# Replacements in a minibinder against a small secreted protein from Dothideomycetes

The target is a small secreted protein from Dothideomycetes, possibly a single domain of it.

Target sequence: MHLYLTAAIGALLCATTQAYDYLTATALVTNAANESALECWRFATPLIDSSQPGIRGSLSITFNTSSASYTIIPPRFNGSVHNSPAPQLVIYTSGLAHISLPSSTDEAWFIGGNQGLLVAADTTGDGHITDYPSEQSTTVVTIPFINGFLRSLSFQQHWR

Starting binder sequence: MDFEIEIIEDPETGDITQIRVKWSDEPEEREEFHKELVEKANEALKESKSSAEAKKQALKKLKEMLEVYKKKFQ

Here is the predicted structure of the unmutated complex.
């Protein structure tokens, strides 16, 4: 039986599939049981040559968003159970974030810097917990999508 | 449900940026895993202030720890 192969293919697709053409991210969503769950998403819009001044010739994806927030979280900060206030991008620029779930032992860890991207969209249900066990401050930018925009960008890959 | 660890690395540098874990039924090992991960990730964050090479070595130790867990619970 090739169980490890199925799991390895799924993990490989999540980790490596989007180096050049498509962006992937960890996603925090509300599942059919009204529980927060972790998934691996591939954005449906491909990375394309940017038309923005100053970065023409580079690969980009454009999001329709509202106001962003920059937050400095103290060292060794323990969060409480909550939902995402809106579907949003979350970018950890420094520090350490740990996401855990009330109804699952699945968890995700983010070490700040490159590739610290999360889509947080669990706006209903039993919520999630984020702890910041970093010995330094954790800095995070949160960028809500405008209403309805995220649905046009989602491509869900299964992650058990 | 089977145990899985997924390590996500920056494709340019090879540095670990995300770790996703699915646990089956290992509560004591999960608690120890959290302690070890926090320790090694904090060492990597501290070393990044001193040099890129020191950061890489600290992240290498984190990766070695994660591989031990992957082998232990396959």
């Amino acid at each position: 039986m090739h169980l490890y192969l199925t799991a390895a293919i799924g993990a490989l697709l999540c980790a490596t599939t989007q180096a050049y053409d498509y962006l992937t991210a960890t996603a925090l969503v509300t599942n059919a049981a009204n529980e927060s769950a972790l998934e691996c998403w591939r954005f449906a819009t491909p990375l394309i040559d940017s038309s923005q001044p100053g970065i023409r010739g580079s690969l980009s994806i454009t999001f329709n968003t509202s106001s962003a927030s920059y937050t400095i979280i103290p060292p060794r900060f323990n969060g409480s159970v909550h939902n995402s206030p809106a579907p949003q991008l979350v970018i950890y620029t420094s520090g350490l974030a740990h996401i855990s779930l009330p109804s699952s032992t699945d968890e995700a860890w983010f070490i700040g810097g490159n590739q610290g991207l999360l889509v947080a969209a669990d706006t209903t249900g039993d919520g999630h917990i984020t702890d910041y066990p970093s010995e330094q401050s954790t800095t995070v930018v949160t960028i809500p999508f405008i209403n309805g925009f995220l649905r046009s960008l989602s491509f869900q890959q299964h992650w058990r | 449900m089977d145990f899985e660890i997924e390590i996500i690395e920056d494709p340019e540098t090879g540095d670990i940026t995300q770790i996703r874990v699915k646990w089956s039924d290992e509560p004591e090992e999960r608690e120890e895993f959290h302690k070890e991960l926090v320790e090694k990730a904090n060492e990597a964050l501290k070393e990044s202030k001193s040099s890129a090479e020191a950061k890489k070595q600290a992240l290498k130790k984190l990766k070695e720890m994660l591989e031990v867990y992957k082998k232990k619970f396959q």

All structures and binding effects here are model predictions, not experimental findings.

## L37I

Binder L37, in the first helix, rests against target W109. Would you agree that L37I is predicted to bind better than the parent, meaning the best design so far?

Disagree: it is predicted to bind worse. I37 still meets W109, and binder R30 gains a salt bridge to target E107, so the contacts do not explain the loss. Isoleucine branches near the backbone and may suit this helix less well. The parent stays.

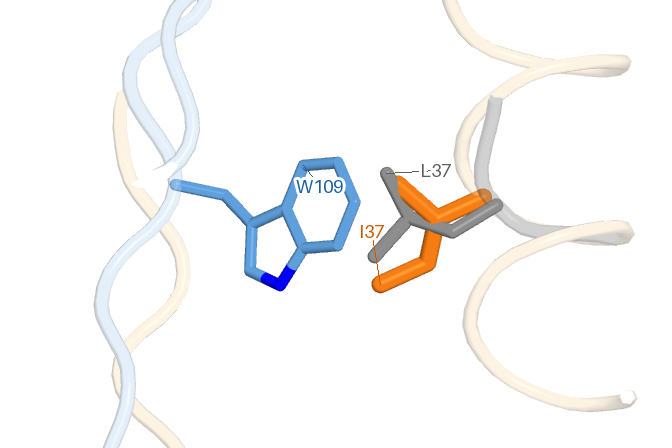
L37I beside target W109, with the old side chain gray, the new one orange and target residues blue. Each close-up shows one of several predicted models, with close polar atoms joined by dashes; the text counts only contacts that most of the models share.

## D2A + I19A + A41G + L59W

In the binder, D2 has no lasting target contact, second-strand I19 meets target W109 through backbone and side chain, and helical A41 touches target L96. Second-helix L59 grazes target I111. What would you expect this candidate to do to binding, if anything?

Probably nothing: the prediction is about level, and the parent stays. A19 keeps only the backbone hydrogen bond, and G41 loses L96. Meanwhile binder W59 and L62 settle against I111, and F33 against W109, so new hydrophobic contacts may offset those lost.

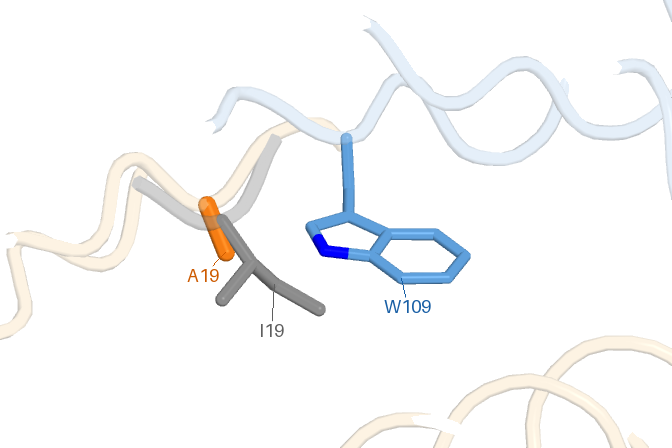
I19A beside target W109.

## D2S + E4R + A41S + L62Q

Binder D2 lies clear of the target, first-strand E4 brushes target W159, A41 touches target L96, and second-helix L62 grazes target I111. Would this candidate be a predicted step backward?

Yes, modelled binding worsens greatly, and the parent stays. R4 lies against W159 and hydrogen-bonds to the target R160 backbone, while S41 and Q62 keep the old contacts. Polar groups at 41 and 62 may suit their hydrophobic neighbors poorly, but no replacement is isolated.

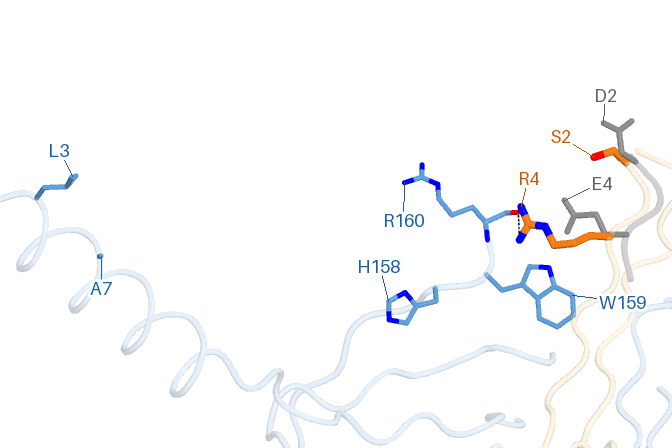
E4R and D2S, with target H158, W159 and R160 among the residues drawn.

## E4L + Q18F + V21S + R30M

Binder E4 brushes target W159. In the second strand, Q18 hydrogen-bonds to target T26 and touches F110, while V21 pairs its backbone with target E107. First-helix R30 touches target T105. Does this candidate reduce predicted affinity?

Yes, predicted affinity falls sharply, and the parent stays. The model cannot place this binder reliably, so its contacts are unknown. Phenylalanine cannot make Q18's hydrogen bond, and serine favors strands less than valine does; either could contribute.

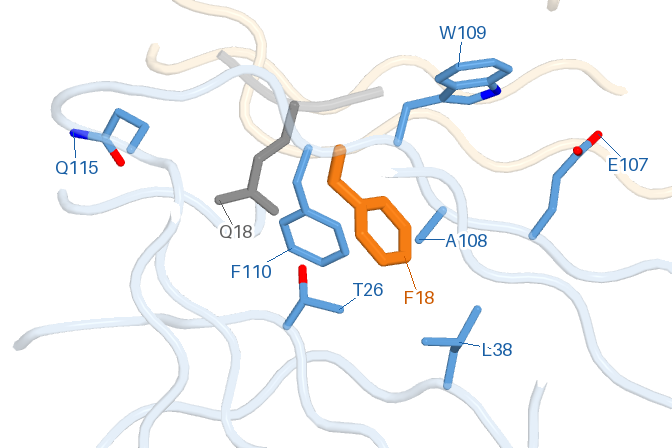
Q18F, with target T26, W109, F110 and Q115 among the residues drawn.

## N42D

Binder N42, in the first helix, lies along a target loop, touching S134 and E135 and hydrogen-bonding to the backbone of P133 and E135. Does N42D compromise modelled binding?

It doesn't; it is predicted to strengthen it, and this candidate becomes the parent. D42 hydrogen-bonds to S134 and the E135 backbone. Its negative charge sits close to E135, but binder K46 gains a salt bridge to that glutamate, which may compensate. Binder R20 also gains contact with target A108.

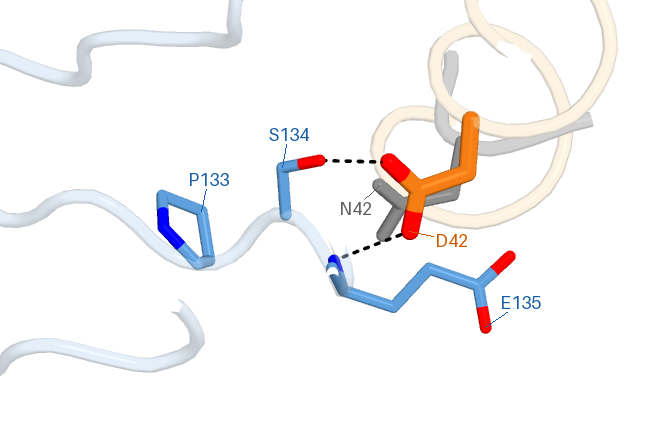
N42D beside target P133, S134 and E135.

## E4K + V21P + R30S + D42N

Binder E4 brushes target W159 and R160, V21 pairs with target E107, R30 grazes target T105 and E107, and D42 holds target S134 and E135. What verdict describes the predicted effect on binding?

Decline. It is a steep one, with no dependable pose, and the parent stays. Proline lacks the backbone NH used in strand pairing, making V21P a plausible culprit, though the other replacements may share the blame.

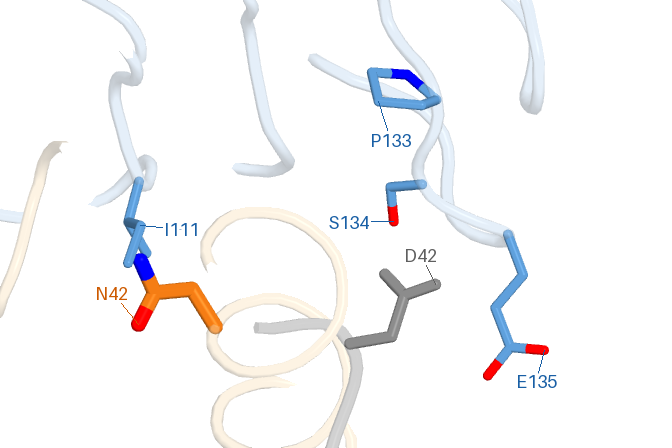
D42N near target I111, P133, S134 and E135, with the candidate laid onto the parent's pose.

## I8K + R20Q + H34S + L37F

Binder I8, in the first strand, has no lasting target contact, while second-strand R20 touches target T26, A108 and W159. Helical H34 hydrogen-bonds to target E107 and, like L37, touches W109. Would you agree that this candidate is predicted to outbind the parent?

Disagree: modelled binding is worse, and the parent stays. Q20 hydrogen-bonds to T26 and the target E39 backbone, F37 reaches target I111 as well as W109, and K8 skims target T24, A25, T26 and C40. S34 loses E107, which may help outweigh these gains.

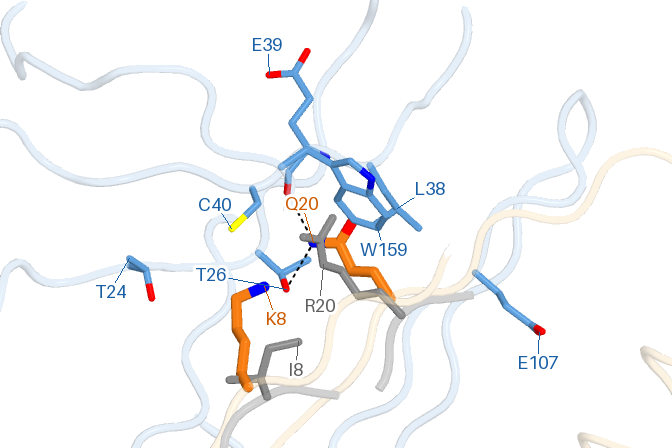
R20Q and I8K, with target T24, T26, E39, C40 and W159 among the residues drawn.

## V21H

Binder V21 lies against target E107, and their backbones hydrogen-bond. What would you expect V21H to do to binding strength?

Probably weaken it, and by a lot in the prediction. H21 keeps the pairing and adds a hydrogen bond to target W109, but neighboring binder K22 shifts from target D106 to T105, and W23 trades its packing against T105 for backbone pairing. A larger, polar ring may crowd a site suited to compact valine. The parent stays.

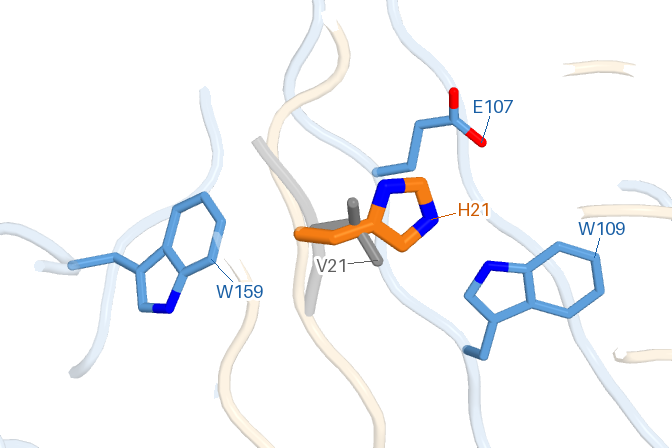
V21H beside target E107, W109 and W159.

## K22W + L37K + L45S + L62M

Binder K22, in the second strand, touches target D106 and sits near the like-charged R160. Binder L37, L45 and L62 meet target W109, G95 and, faintly, I111, respectively. Would this candidate set predicted binding back?

Yes, far back, and the parent stays. No trustworthy pose emerges. Swapping the helical leucines at 37 and 45 for charged or polar residues plausibly spoils the hydrophobic face, but the individual effects cannot be separated.

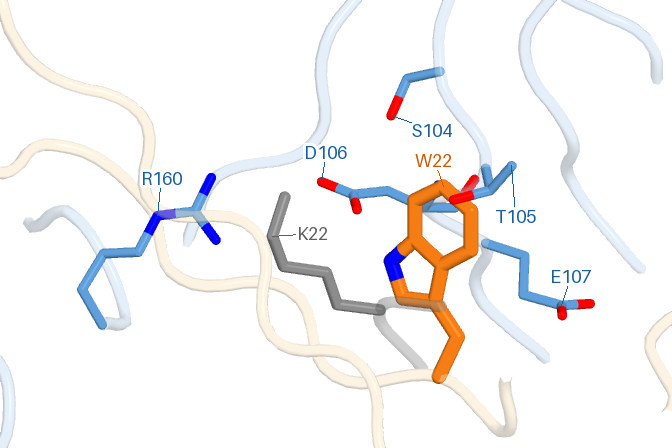
K22W near target T105, D106, E107 and R160, with the candidate laid onto the parent's pose.

## D10R + V21H + D42T + K49H

Binder D10, in a loop, hydrogen-bonds to target Q115. V21 pairs with target E107, D42 holds target S134 and E135, and first-helix K49 brushes target Q136. Does this candidate lower modelled affinity?

Yes, predicted affinity drops steeply, and the binder's placement is uncertain. V21H is very costly alone and could account for this, so little can be learned about its companions. The parent stays.

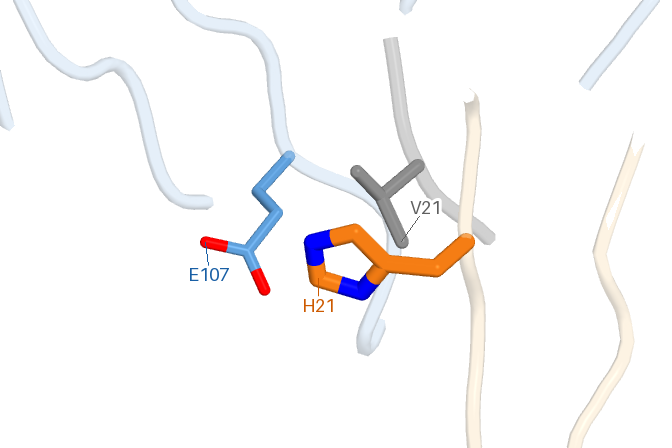
V21H beside target E107.

## I8K

Binder I8 sits in the first strand without a persistent target contact. Does I8K alone compromise predicted binding?

Yes, severely, and the parent stays. K8 only skims target T24, T26 and C40, which does not explain the loss. Isoleucine may support the binder's own fold, or lysine may bring a charge with no partner. The earlier combination containing I8K fares less badly, so the cost seems to depend on context.

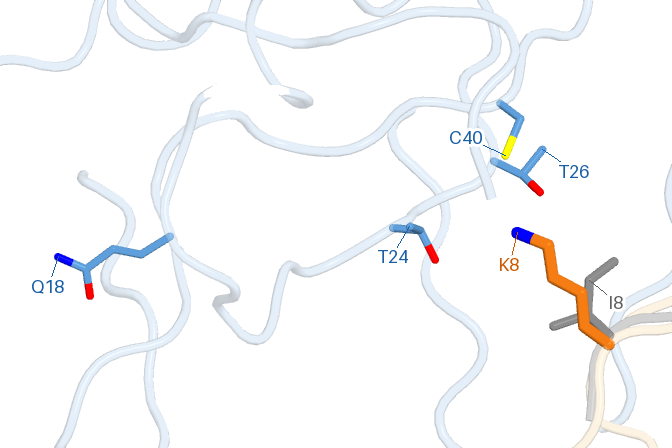
I8K beside target Q18, T24, T26 and C40.

## E4I + E6L + R20E + L45I

Binder E4 brushes target W159 and R160, and its strand neighbor E6 hydrogen-bonds to W159. R20 touches target T26, A108 and W159, while L45 rests on target G95. What happens to modelled binding?

Decline. The drop is large, and the parent stays. The pose shifts: I4 meets target E107, L6 meets target W109, E20 merely grazes R160, and I45 adds target Q136. Binder T17 loses its backbone pairing with target I111. Reversing the charge at 20 while making the first strand more hydrophobic may favor this different alignment.

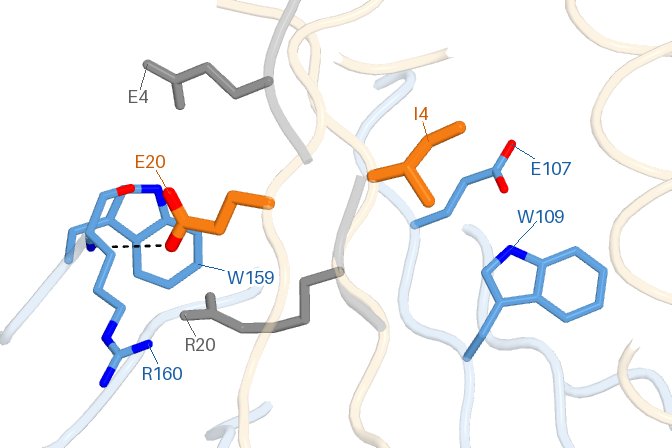
R20E and E4I near target E107, W109, W159 and R160, with the parent laid onto the new pose.

## R30S

Binder R30, in the first helix, only grazes target T105 and E107. Would you agree that R30S is predicted to bind better than the parent?

Disagree: it is predicted to bind far worse, and the parent stays. S30 has no lasting target contact, although binder L45 gains a backbone hydrogen bond to target Q136. Such light contacts hardly explain the drop. A positive charge near acidic E107 may matter, or serine may weaken the helix.

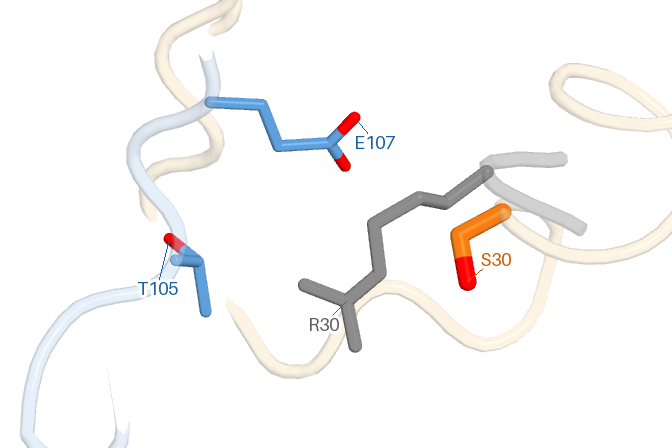
R30S near target T105 and E107.

## E4S + F33L + V38F + K49A

Binder E4 brushes target W159 and R160. Along the first helix, F33 grazes target W109, V38 sits against target W109 and P133, and K49 brushes target Q136. How would you expect binding to respond?

It probably weakens: the predicted loss is large, and the model finds no convincing placement. Phenylalanine may be too bulky for the space V38 fills, though that replacement is not tested alone. The parent stays.

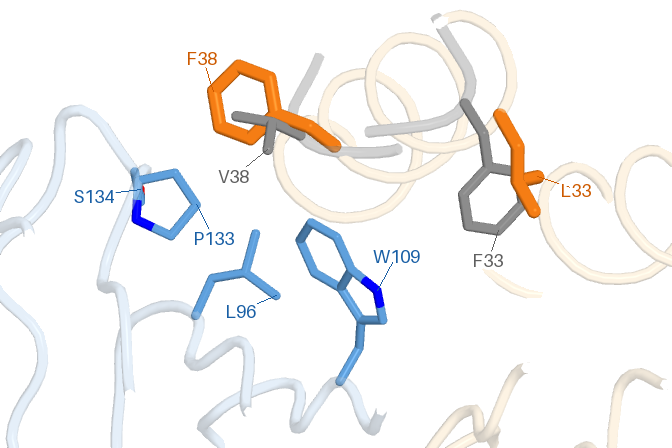
V38F and F33L near target L96, W109, P133 and S134.

## L62A

Binder L62, in the second helix, makes only slight contact with target I111. Would L62A be a step backward in the prediction?

Yes, modelled binding worsens greatly, and the parent stays. A62 no longer reaches the target, but that small loss seems insufficient as an explanation. Leucine may fill the binder's core and brace the interface. Candidates carrying glutamine or methionine here also fare badly, albeit with other replacements.

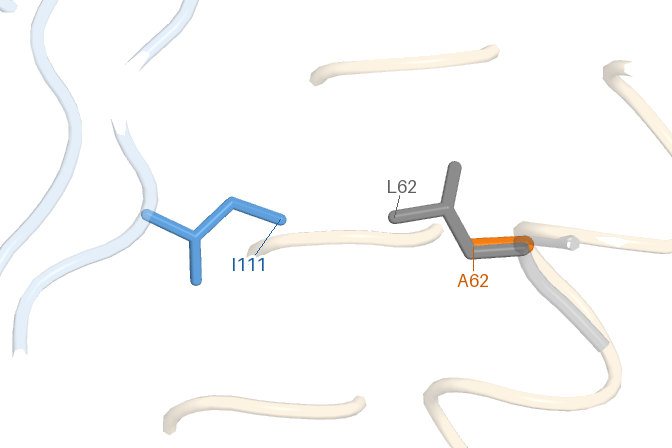
L62A near target I111.

## I8L + R20L + D42N + L45P

Binder I8 makes no lasting target contact, R20 touches target T26, A108 and W159, D42 holds target S134 and E135, and L45 rests on target G95. Does this candidate reduce computed affinity?

Yes, predicted affinity falls a long way, and the parent stays. L8 gains target C40, L20 loses T26, N42 resumes its original hydrogen bonds, and P45 loses contact. Proline probably disturbs the helix, though its share of the loss is unknown.

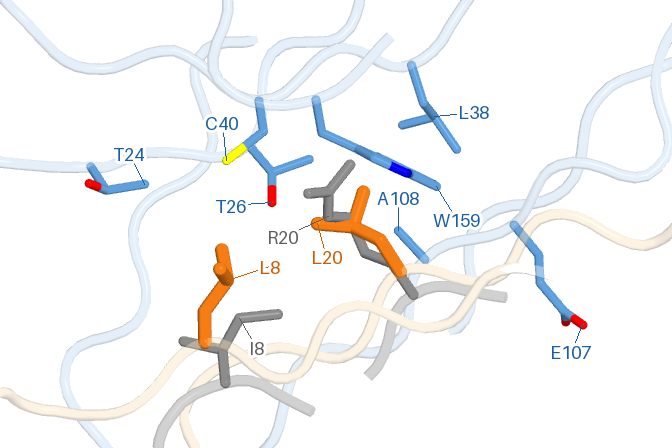
R20L and I8L, with target T26, C40, A108 and W159 among the residues drawn.

## E6D + D42N + L45I + L59H

Binder E6 hydrogen-bonds to target W159, D42 holds target S134 and E135, L45 rests on target G95, and L59 grazes target I111. Does this candidate compromise predicted binding?

It doesn't; modelled binding strengthens, and all these replacements pass into the new parent. I45 touches target G95, I111 and Q136, binder A41 gains I111, and binder K49 hydrogen-bonds to Q136. N42 again bonds to the loop backbone, while binder K46 loses its salt bridge. D6 and H59 make only faint contacts. A closer fit of the first helix may explain the gain, but no single replacement earns the credit.

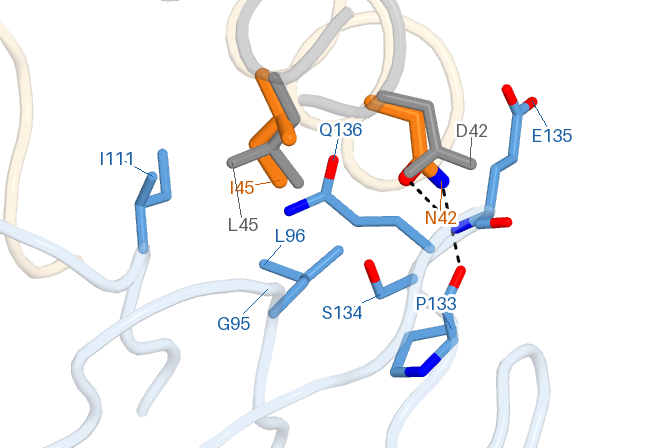
D42N and L45I, with target G95, I111, P133, S134, E135 and Q136 among the residues drawn.

## R30K

In this parent, binder R30 lies against target T105. What verdict sums up the predicted binding effect of R30K?

None. The candidate is about level, so the parent stays. K30 gives up T105 and just brushes target E107. Set beside R30S in the previous parent, this suggests that a long, positive side chain matters more than the exact contact.

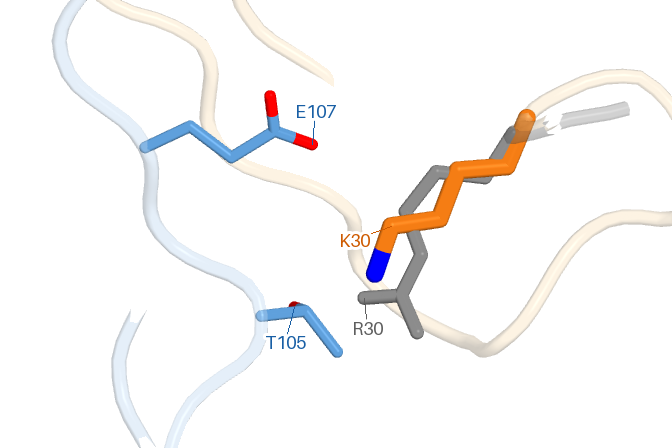
R30K near target T105 and E107.

## I16V + I19L + R20A + K22Q

Binder I16, in a loop, grazes target I111, and I19 pairs with target W109. R20 hydrogen-bonds to target T26 and touches C40 and W159, while K22 forms a salt bridge with target D106. Would you agree that this candidate is predicted to beat the parent?

Disagree: predicted binding is worse, and the parent stays. V16 and L19 keep the old contacts, but A20 retains only W159, and binder A41 loses I111. Q22 hydrogen-bonds to the W159 backbone but cannot form the salt bridge. The lost polar interactions are a plausible, unisolated cause.

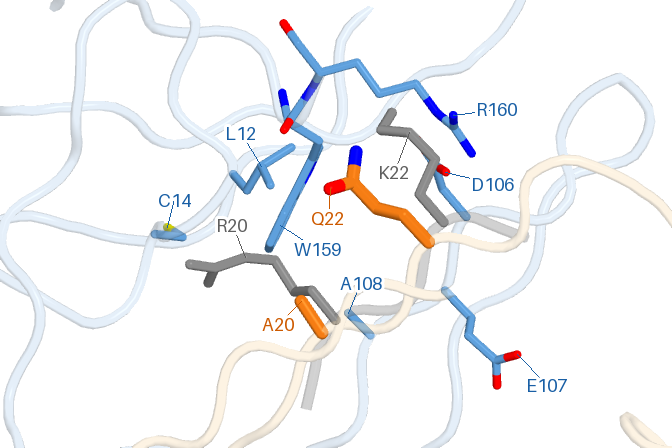
R20A and K22Q, with target D106, A108, W159 and R160 among the residues drawn.

## The best design and what this target favors

The best design carries E6D + L45I + L59H, with position 42 back at its original asparagine. It is predicted to bind far better than the starting binder, with a confidently modelled interface.

Final binder sequence: MDFEIDIIEDPETGDITQIRVKWSDEPEEREEFHKELVEKANEAIKESKSSAEAKKQAHKKLKEMLEVYKKKFQ

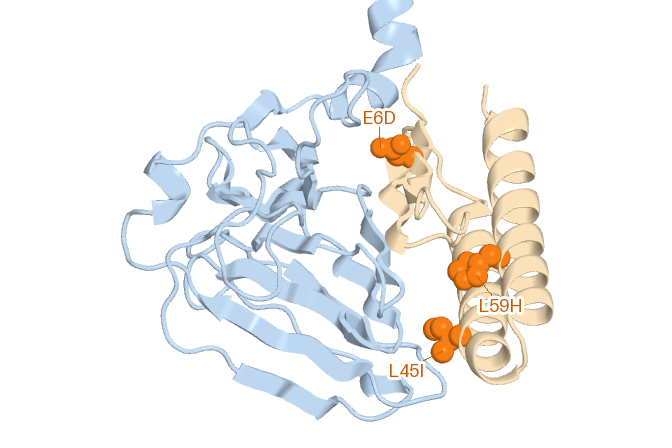
The whole final complex, with the target pale blue, the binder pale orange and side chains that differ from the start as orange spheres.

The predictions favor a binder strand whose positions 17, 19 and 21 pair backbones with target I111, W109 and E107. Compact valine suits 21, whereas 19 can shrink when other replacements accompany it. Between and beside these, the favored design keeps long polar side chains: Q18 and R20 hydrogen-bond to target T26, and K22 forms a salt bridge with target D106.

Along the first helix, the predictions favor arginine or lysine at 30, and retain H34 as a partner for target E107. Hydrophobic L37 and V38 cover target W109, while A41 and I45 meet target I111. Asparagine or aspartate at 42 can hydrogen-bond to the target's P133–E135 loop, depending on context, and K49 reaches target Q136.

The clearest replacements to avoid, each predicted to be harmful alone, are V21H, R30S, I8K, L62A and, less severely, L37I. Proline in the pairing strand or first helix is also suspect. Binder positions 8 and 62 hardly meet the target, yet the predictions favor keeping their large hydrophobic side chains, possibly because they hold the binder in shape.